# Reading an antibody interface on thioredoxin, edit by edit

The surface in question is a shallow patch of thioredoxin, a small redox protein, here from an alphaproteobacterium. The patch is built from a loop running into a helix, a strand, and two further loops beside it. It mixes small residues, exposed backbone and basic side chains with one or two acidic ones, so a binder has to handle both shape and charge. The binder is an antibody Fv whose heavy chain (HC) and light chain (LC) share the patch.

Everything here, structures and outcomes alike, was computed by a model; nothing was measured at the bench.

Target, thioredoxin: MVTNSAGAAELIMVRQAGCPWCTLWDREIGSVYPKSDEGRFAPLRHLDIRAPLPAFVKEPVTVTPTFILVEGSREVGRITGYPGESFFWEMLSEILVLSSFTRGHPP

Starting binder, HC then LC: VH: QVQLQQSGAELARPGASVKLSCKASGYTFTDYAMSWVKQRTGQGLEWIGENDIYIDLTYHNEKFRGKATLTADKSSSTAYVQLSSLTSEDSAVYFCARTNEGGALAYWGQGTLVTVSA VL: DVLMTQTPLSLPVSLGDQASISCRSSQSLLKYNLNNLLEWYLQKPGQSPKLLIYKVSNRFSGVPDRFSGSGSGTDFTLKISRVEAEDLGVYYCFQNTYLPLTFGGGTKLEIK

The predicted pose of the binder on its target:
């Protein structure tokens, strides 16, 4: 009944071409992410490591890939590097707890 | 050995479009980005943009947004730049260049001359 | 956009001379794992550019050791210890730290 009034969420993937771990993420997660509950809540946005981060993201990015969950004008959490498929989803679930992500997405 | 073979010279009228190609060989095409660089006669180099080929995502120099469209065909290992709404200012040599790790433009095509004349 | 300013615009030399070319960026290229992604390219007449130096000071494969690069932050230098005829052409610096990627205006190395 209580509606979510938080700003729109995104998952920012900071990457670069030729990054082996970025390529692996693309193959293992990339096609399924937009179809997941997580991906519908926080659509993926690609950001080249050479591009400026949003001003509210205070900590630098030093590793590619790095995934930054943002909601509204706030960094909720991040995943540094790609730890493999199972661990990626587990880590994403943990940082999503700090967001407005809820069971509002029916199966 | 890495080779980038570009398509031949183009002569076009103002308002037309042309599509330039850059065929890559000697490496795994999708492992590297392809940049495009413009050089007008007697002038310097301008970076047009870069295509991250695996995910087919383009990073443009804003000066070329709407002018240049970067694409790739993975099955033929060929990168393209399409130039639209041609004017005399688009007359130049256009190079493709493959990035290395770290983004350096290590391998260059031979360039394609585009001439736009009324 | 990061403006890359090269000096001089033209550098007349005699063969065997030492040559020095300066490149200055409008903002620091110090950015964590993208620190000083500064490159030098040579374009000989009628040819495509060729990579000489990447990451300020690393010579690309096949580049003679008479070429050296140095600098950090905003100020960078390419030196050629003994200019040979094959070194003549236009030299460009290029920054690869910030989008959009930008070239310097070029320095023409020519016989005086």

Numbering is sequential along each chain, not an antibody scheme. In the starting model, the HC covers target Arg15, Ala17, Asp26 and His46, mostly through CDR-H2. The LC covers target Ile49, Arg50 and Thr62 through CDR-L1 and CDR-L3. Two acidic HC residues, Glu50 and Asp52, form salt bridges with target Arg50 and Arg15. Each candidate below was built on the best design so far, called the template.

## HC D31S

Binding to the target was examined for the D31S variant in CDR-H1, and the predicted result was parity with the template. The template stayed as it was.

HC Asp31 sat at the edge of the interface, only grazing target Gly18, and the new serine did the same. Glycine offers no side chain to pair with, so swapping a charged group for a small polar one probably had little to act on here.

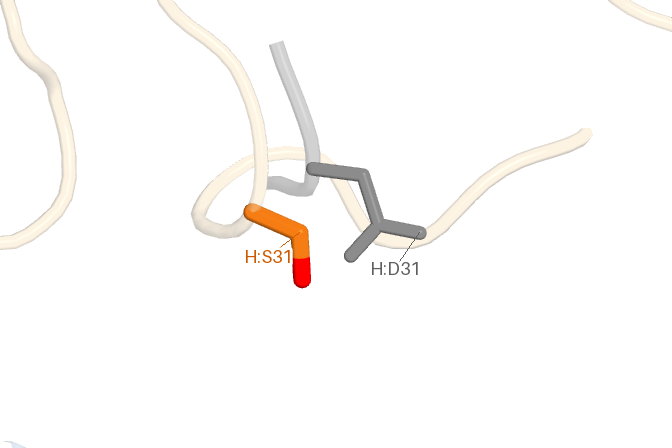
Close-up of HC D31S, with the old side chain in gray and the new one in orange; no target residue is close enough to be drawn. These views use one predicted model apiece and draw its polar contacts as dashes; the text follows the consensus of the predictions, so the two can differ.

## HC D52N

Per the model, D52N in CDR-H2 probably impairs recognition of the target. The edit was not kept.

HC Asp52 had formed a salt bridge with target Arg15. Asparagine is nearly the same size but carries no charge, and the model could not place it with any confidence. The likely reason is the missing negative charge: next to an arginine, a neutral amide is a weaker partner than a carboxylate.

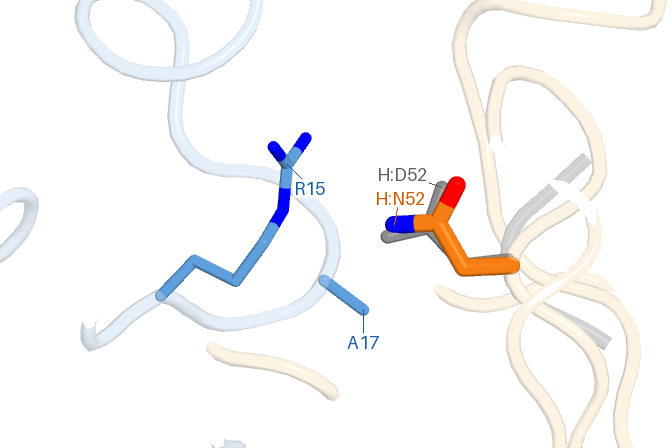
Close-up of HC D52N with target residues Arg15 and Ala17.

## HC Y54L + I55V

Against the template, Y54L + I55V, two neighboring edits in CDR-H2, was predicted to leave a better binder. Both were carried forward.

HC Tyr54 had lain against target Asp26 and Arg27; Leu54 shifted to target Thr23 and Asp26. HC Val55 kept the contacts Ile55 had made with target Arg15 and His46. The backbone of HC Asp31 also gained a hydrogen bond to the backbone of target Gly18. Smaller side chains may have let the loop settle closer, but the edits came together, so neither can claim the gain.

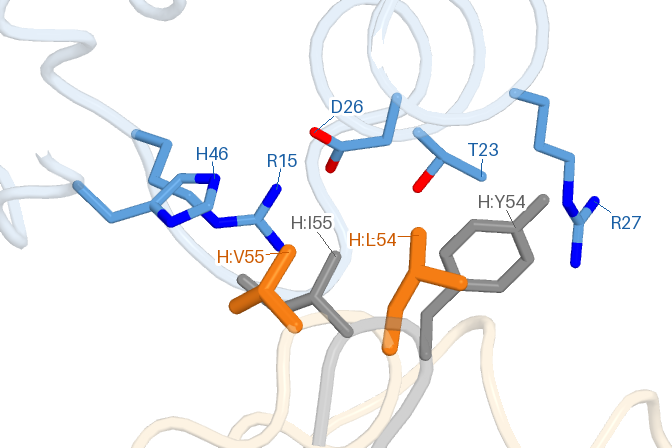
Close-up of HC Y54L and I55V with target residues Arg15, Thr23, Asp26, Arg27 and His46.

## HC A33Q

Logged A33Q, in CDR-H1. Predicted affinity for the target: worsened. Alanine stayed in the template.

HC Ala33 had only brushed target Ala17, while Gln33 pressed against it more fully. That extra contact came at a price: the backbone bond between HC Asp31 and target Gly18 disappeared, as did the contacts of HC Tyr32 with Gly18 and HC Glu101 with target Pro20. The longer side chain probably crowded a spot with little room, disturbing its neighbors.

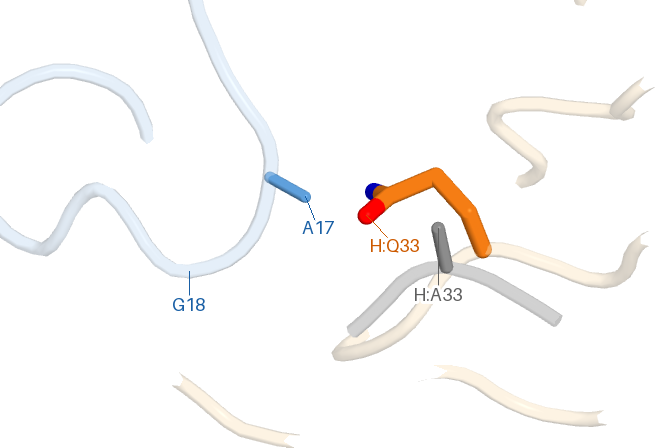
Close-up of HC A33Q with target residues Ala17 and Gly18.

## HC V55T

Binding was next examined for V55T in CDR-H2, and the predicted result was a loss relative to the template. Val55 was retained.

HC Val55 had rested on target Arg15 and His46. Thr55, almost identical in shape, touched Arg15 and Asp26 only lightly and let go of His46. The salt bridge from HC Asp52 to Arg15 was lost too, along with the HC Asp31 and Tyr32 contacts at target Gly18. Since size hardly changed, the hydroxyl's polarity is the likelier culprit: this position seems to prefer a fully apolar side chain.

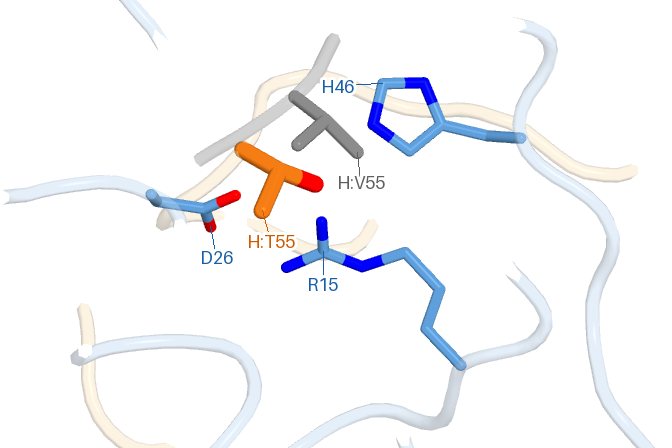
Close-up of HC V55T with target residues Arg15, Asp26 and His46.

## LC L99F

Per the model, L99F in CDR-L3 probably enhances recognition of the target. Phe99 joined the template.

LC Leu99 had already been lying against target Asp48, Arg50 and Ala51. Phe99 covered the same three residues, and its backbone formed a hydrogen bond with the backbone of Arg50. Across the interface, HC Tyr59 also picked up contact with Ala51. A plausible reason is that the larger, flat aromatic ring offers more surface to the arginine and its neighbors than leucine does.

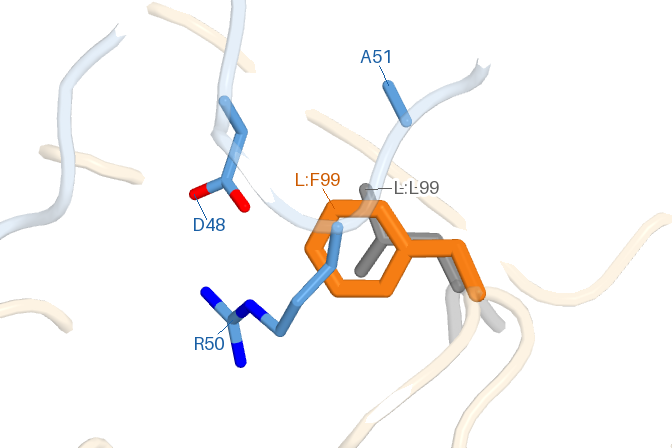
Close-up of LC L99F with target residues Asp48, Arg50 and Ala51.

## LC K31Y

Against the template, K31Y in CDR-L1 was predicted to leave an essentially unchanged binder. Lys31 stayed.

The side chain of LC Lys31 had made a hydrogen bond to the backbone of target Ile49. Tyr31 gave that up and instead skimmed target Leu53, Pro60 and Val61. One modest interaction was probably traded for several weak ones, since an aromatic ring can find some purchase on apolar neighbors.

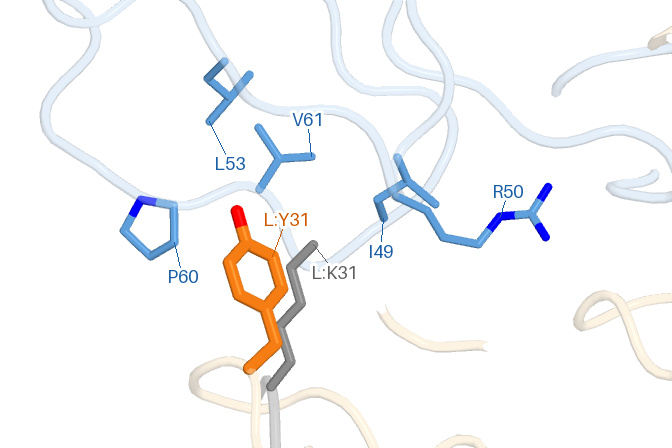
Close-up of LC K31Y with target residues Ile49, Arg50, Leu53, Pro60 and Val61.

## HC D31E + A33L

Logged D31E + A33L, both in CDR-H1. Predicted affinity for the target: worsened. Neither edit was kept.

HC Glu31 held no lasting contact, and the backbone bond that Asp31 had made to target Gly18 was gone. HC Leu33 pressed on target Ala17, much as Gln33 had. Elsewhere, HC Asp52 lost its salt bridge with target Arg15, and Tyr32 and Leu54 lost contacts as well. Crowding at position 33 is again a reasonable suspect, but the pair can't be separated.

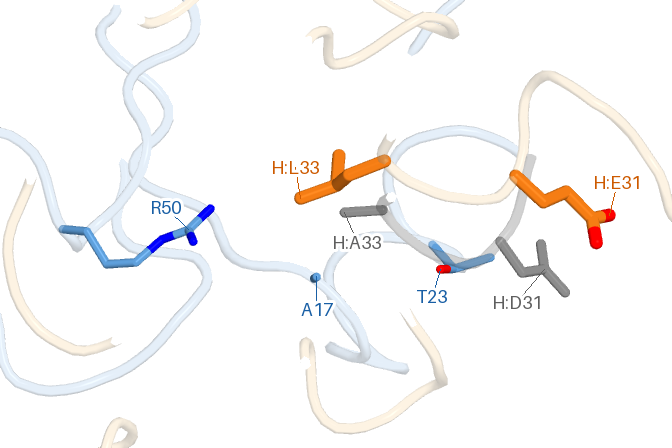
Close-up of HC D31E and A33L with target residues Ala17, Thr23 and Arg50.

## HC L57E

Binding was examined for the L57E variant in CDR-H2, and the predicted result was a gain over the template. Glu57 was carried forward.

HC Leu57 had lain against target His46, and Glu57 touched the same residue, so the contact list alone doesn't explain the difference. A cautious reading is that histidine is polar and sometimes positively charged, which would make an acidic neighbor more welcome than a greasy one.

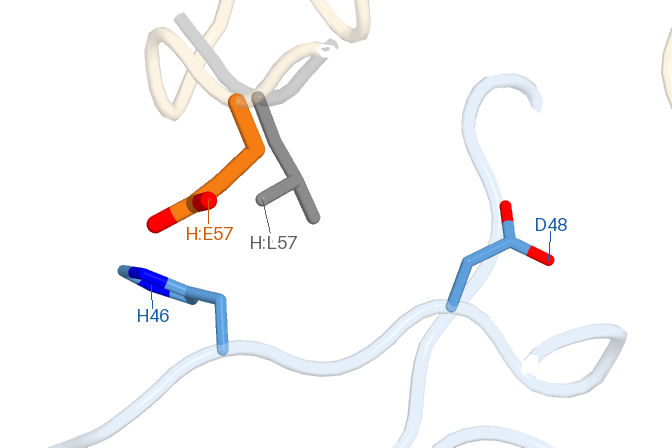
Close-up of HC L57E with target residues His46 and Asp48.

## LC Y32I

Per the model, Y32I in CDR-L1 probably enhances recognition of the target. Ile32 went into the template.

LC Tyr32 had rested on target Pro60 and Thr62. Ile32 turned to target Ile49 and Arg50 instead, and the backbone of neighboring LC Asn33 gained a hydrogen bond with the backbone of Thr62. HC Glu57 loosened its contact with target His46, evidently a tolerable cost. The compact, apolar isoleucine probably suits Ile49 better than a bulky phenol would.

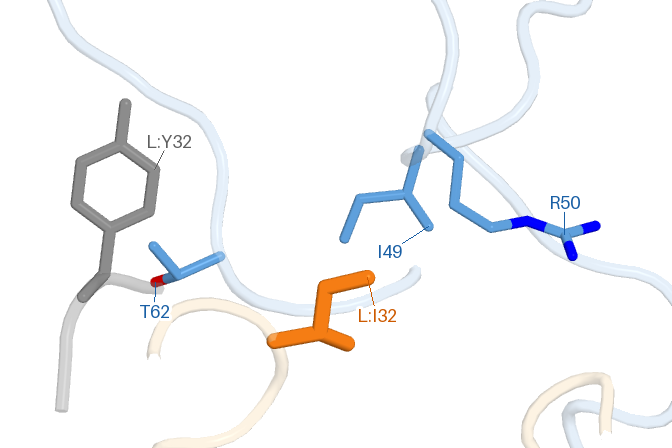
Close-up of LC Y32I, the old binder laid onto the new pose, with target residues Ile49, Arg50 and Thr62.

## LC F99N

Against the template, F99N in CDR-L3 was predicted to leave a much poorer binder. Phe99 stayed.

LC Phe99 had covered target Asp48, Arg50 and Ala51 while its backbone bonded to that of Arg50. Asn99 had no reliable position in the model, and all of those contacts went with it. Asparagine is small and polar, so it probably can't replace the broad apolar surface that the ring supplied.

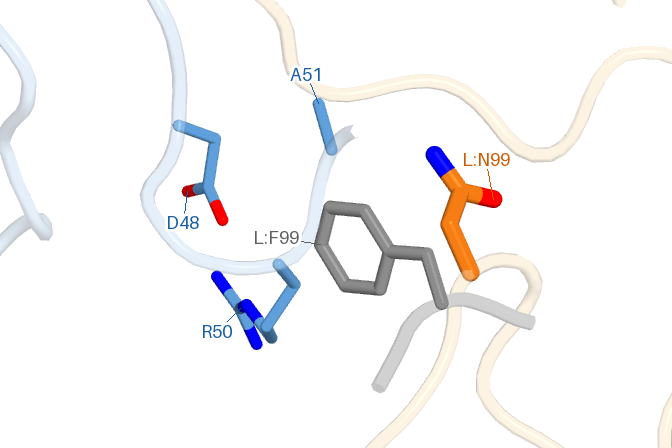
Close-up of LC F99N with target residues Asp48, Arg50 and Ala51.

## HC V55W

Logged V55W, in CDR-H2. Predicted affinity for the target: worsened. Val55 remained in the template.

HC Trp55 touched more of the target than Val55 had, adding Asp26 to Arg15 and His46, and HC Glu57 regained its contact with His46. Yet the backbone bond from HC Asp31 to target Gly18 was lost, and so was the hydrogen bond from LC Lys31 to the backbone of target Ile49. The big indole was probably too large for the site, costing contacts on both chains.

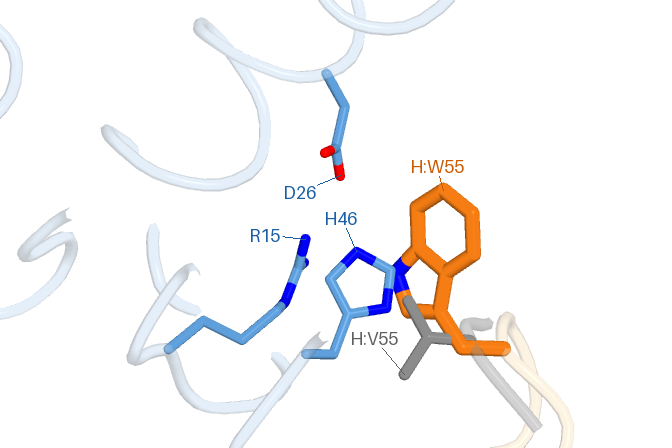
Close-up of HC V55W with target residues Arg15, Asp26 and His46.

## HC E50S

Binding was examined for E50S in CDR-H2, and the predicted result was a loss relative to the template. Glu50 was kept.

HC Glu50 had formed a salt bridge with target Arg50 despite sitting near the like-charged Asp48. Ser50 relieved that repulsion but kept no lasting contact of its own. LC Ile32 also lost its contact with target Ile49, and LC Asn33 its backbone bond to Thr62. The attraction to Arg50 was probably worth more than the repulsion from Asp48 cost.

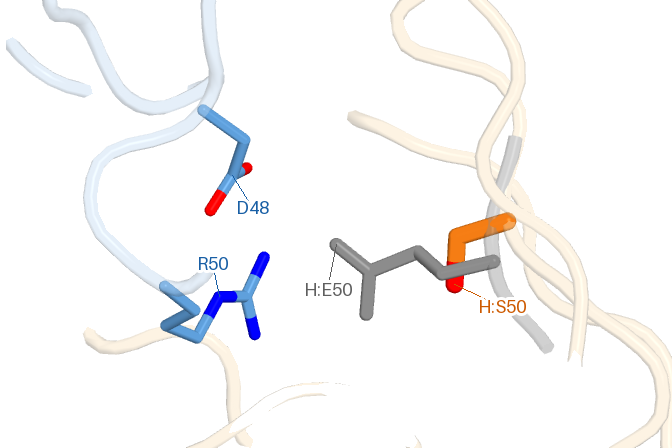
Close-up of HC E50S with target residues Asp48 and Arg50.

## LC K31E + L101E

Per the model, K31E + L101E, in CDR-L1 and CDR-L3, probably impairs recognition of the target, and by a large margin. Neither edit was kept.

LC Glu31 lost the hydrogen bond Lys31 had made to the backbone of target Ile49. LC Glu101, by contrast, gained a salt bridge with target Arg50, where Leu101 had made only slight contact. But LC Asn96 lost its hydrogen bond to that same arginine, and LC Asn33 its backbone bond to Thr62. The new salt bridge evidently didn't compensate, and the contacts don't show which edit did more harm.

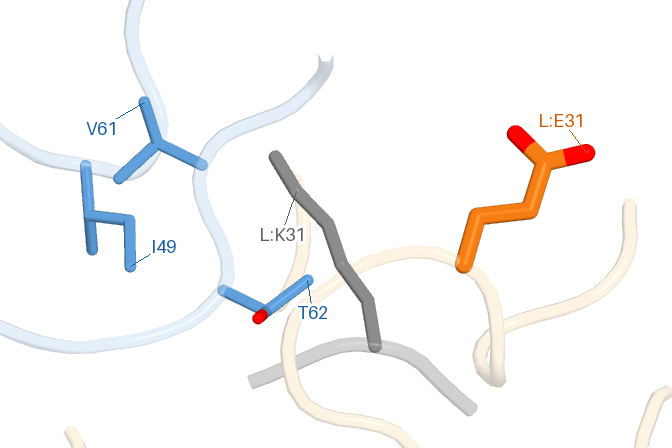
Close-up of LC K31E with target residues Ile49, Val61 and Thr62.

## LC N33W + L101E

Against the template, N33W + L101E, again spanning CDR-L1 and CDR-L3, was predicted to leave a far poorer binder. The template was unchanged.

The backbone of LC Asn33 had been hydrogen-bonded to that of target Thr62. Neither Trp33 nor Glu101 could be placed with confidence, so both local contacts vanished. A large indole in place of a small amide may not fit against this loop, though L101E was present too and the blame can't be divided.

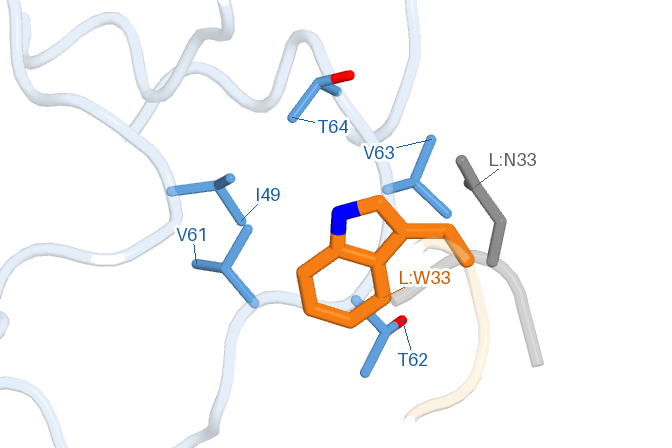
Close-up of LC N33W with target residues Ile49, Val61, Thr62, Val63 and Thr64.

## HC V55I

Logged V55I, in CDR-H2, which restores the starting residue in the newer background. Predicted affinity for the target: worsened. Val55 stayed.

HC Ile55 still lay against target Arg15 and His46, and HC Asp52 and Leu54 even gained contacts with Ala17 and Asp26. HC Tyr59 lost its contact with target Ala51. The contacts give no clear explanation; the extra bulk may simply fit a little less well.

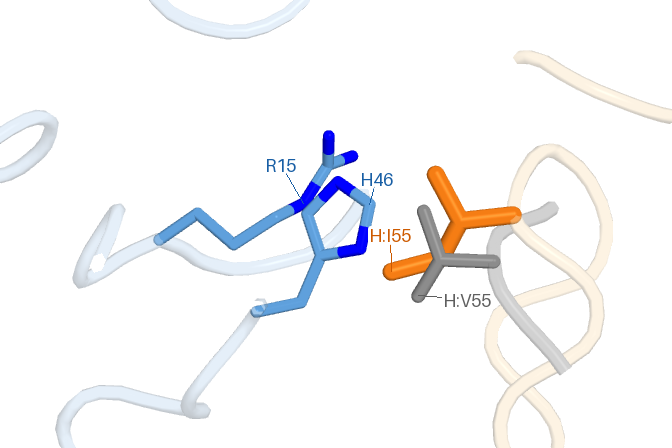
Close-up of HC V55I with target residues Arg15 and His46.

## HC E57P

Binding was examined for E57P in CDR-H2, and the predicted result was a loss relative to the template. Glu57 was kept.

HC Glu57 and Pro57 both made only marginal contact with target His46. The differences lay elsewhere: the HC Asp31 and Tyr32 contacts with target Gly18 were lost, and HC Asp52 moved near the like-charged Asp48. Proline also removes the acidic group, which may matter beside histidine.

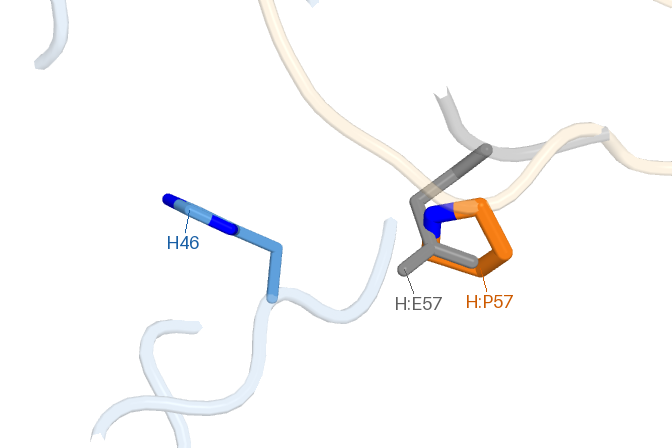
Close-up of HC E57P with target residue His46.

## The design that came out on top

The best design overall carries HC Y54L, I55V and L57E with LC Y32I and L99F. It is predicted to be a far better binder than the starting antibody, and its modelled interface is confident.

Final binder, HC then LC: VH: QVQLQQSGAELARPGASVKLSCKASGYTFTDYAMSWVKQRTGQGLEWIGENDILVDETYHNEKFRGKATLTADKSSSTAYVQLSSLTSEDSAVYFCARTNEGGALAYWGQGTLVTVSA VL: DVLMTQTPLSLPVSLGDQASISCRSSQSLLKINLNNLLEWYLQKPGQSPKLLIYKVSNRFSGVPDRFSGSGSGTDFTLKISRVEAEDLGVYYCFQNTYFPLTFGGGTKLEIK

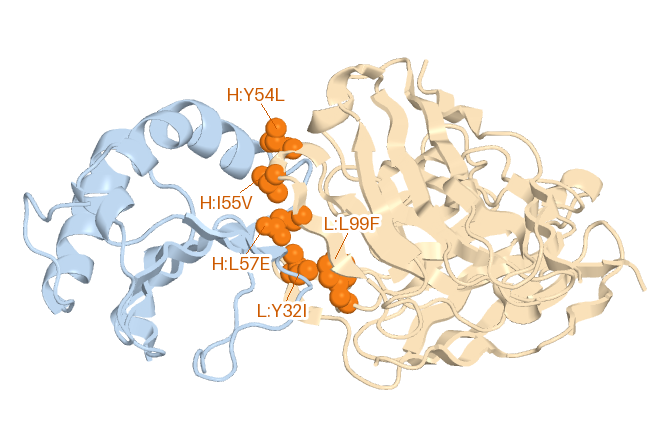
The whole final complex, target in pale blue and binder in pale orange, with the side chains that differ from the start shown as orange spheres.

## What this target wants from a binder

The predictions favor acidic HC side chains facing the target's arginines: Asp52 for Arg15 and Glu50 for Arg50. Removing either charge was predicted to hurt. HC position 55 favors a compact, purely apolar residue over Arg15 and His46; valine came out ahead of threonine, tryptophan and isoleucine. Beside His46, HC position 57 favors glutamate over leucine or proline, though the contacts explain this poorly.

On the LC, position 99 favors a broad aromatic residue over Asp48, Arg50 and Ala51, with phenylalanine ahead of leucine and asparagine a severe loss. Position 32 favors isoleucine over tyrosine, close to Ile49 and Arg50.

Some lessons stay tentative. HC position 33 seems to want something as small as alanine, but leucine was only tried alongside D31E. HC position 31 tolerated serine in the starting background, before its backbone bond to Gly18 appeared. LC position 31 accepted tyrosine as readily as lysine, while glutamate was tried only with L101E. That second edit featured in two severe predicted losses, never alone, so acid at LC position 101 is best treated with suspicion. The benefit of HC Leu54 was never separated from that of Val55.

The broader caution is that more contact didn't reliably mean a better predicted binder. Bulky HC residues at positions 33 and 55 touched more of the target locally, yet contacts elsewhere gave way.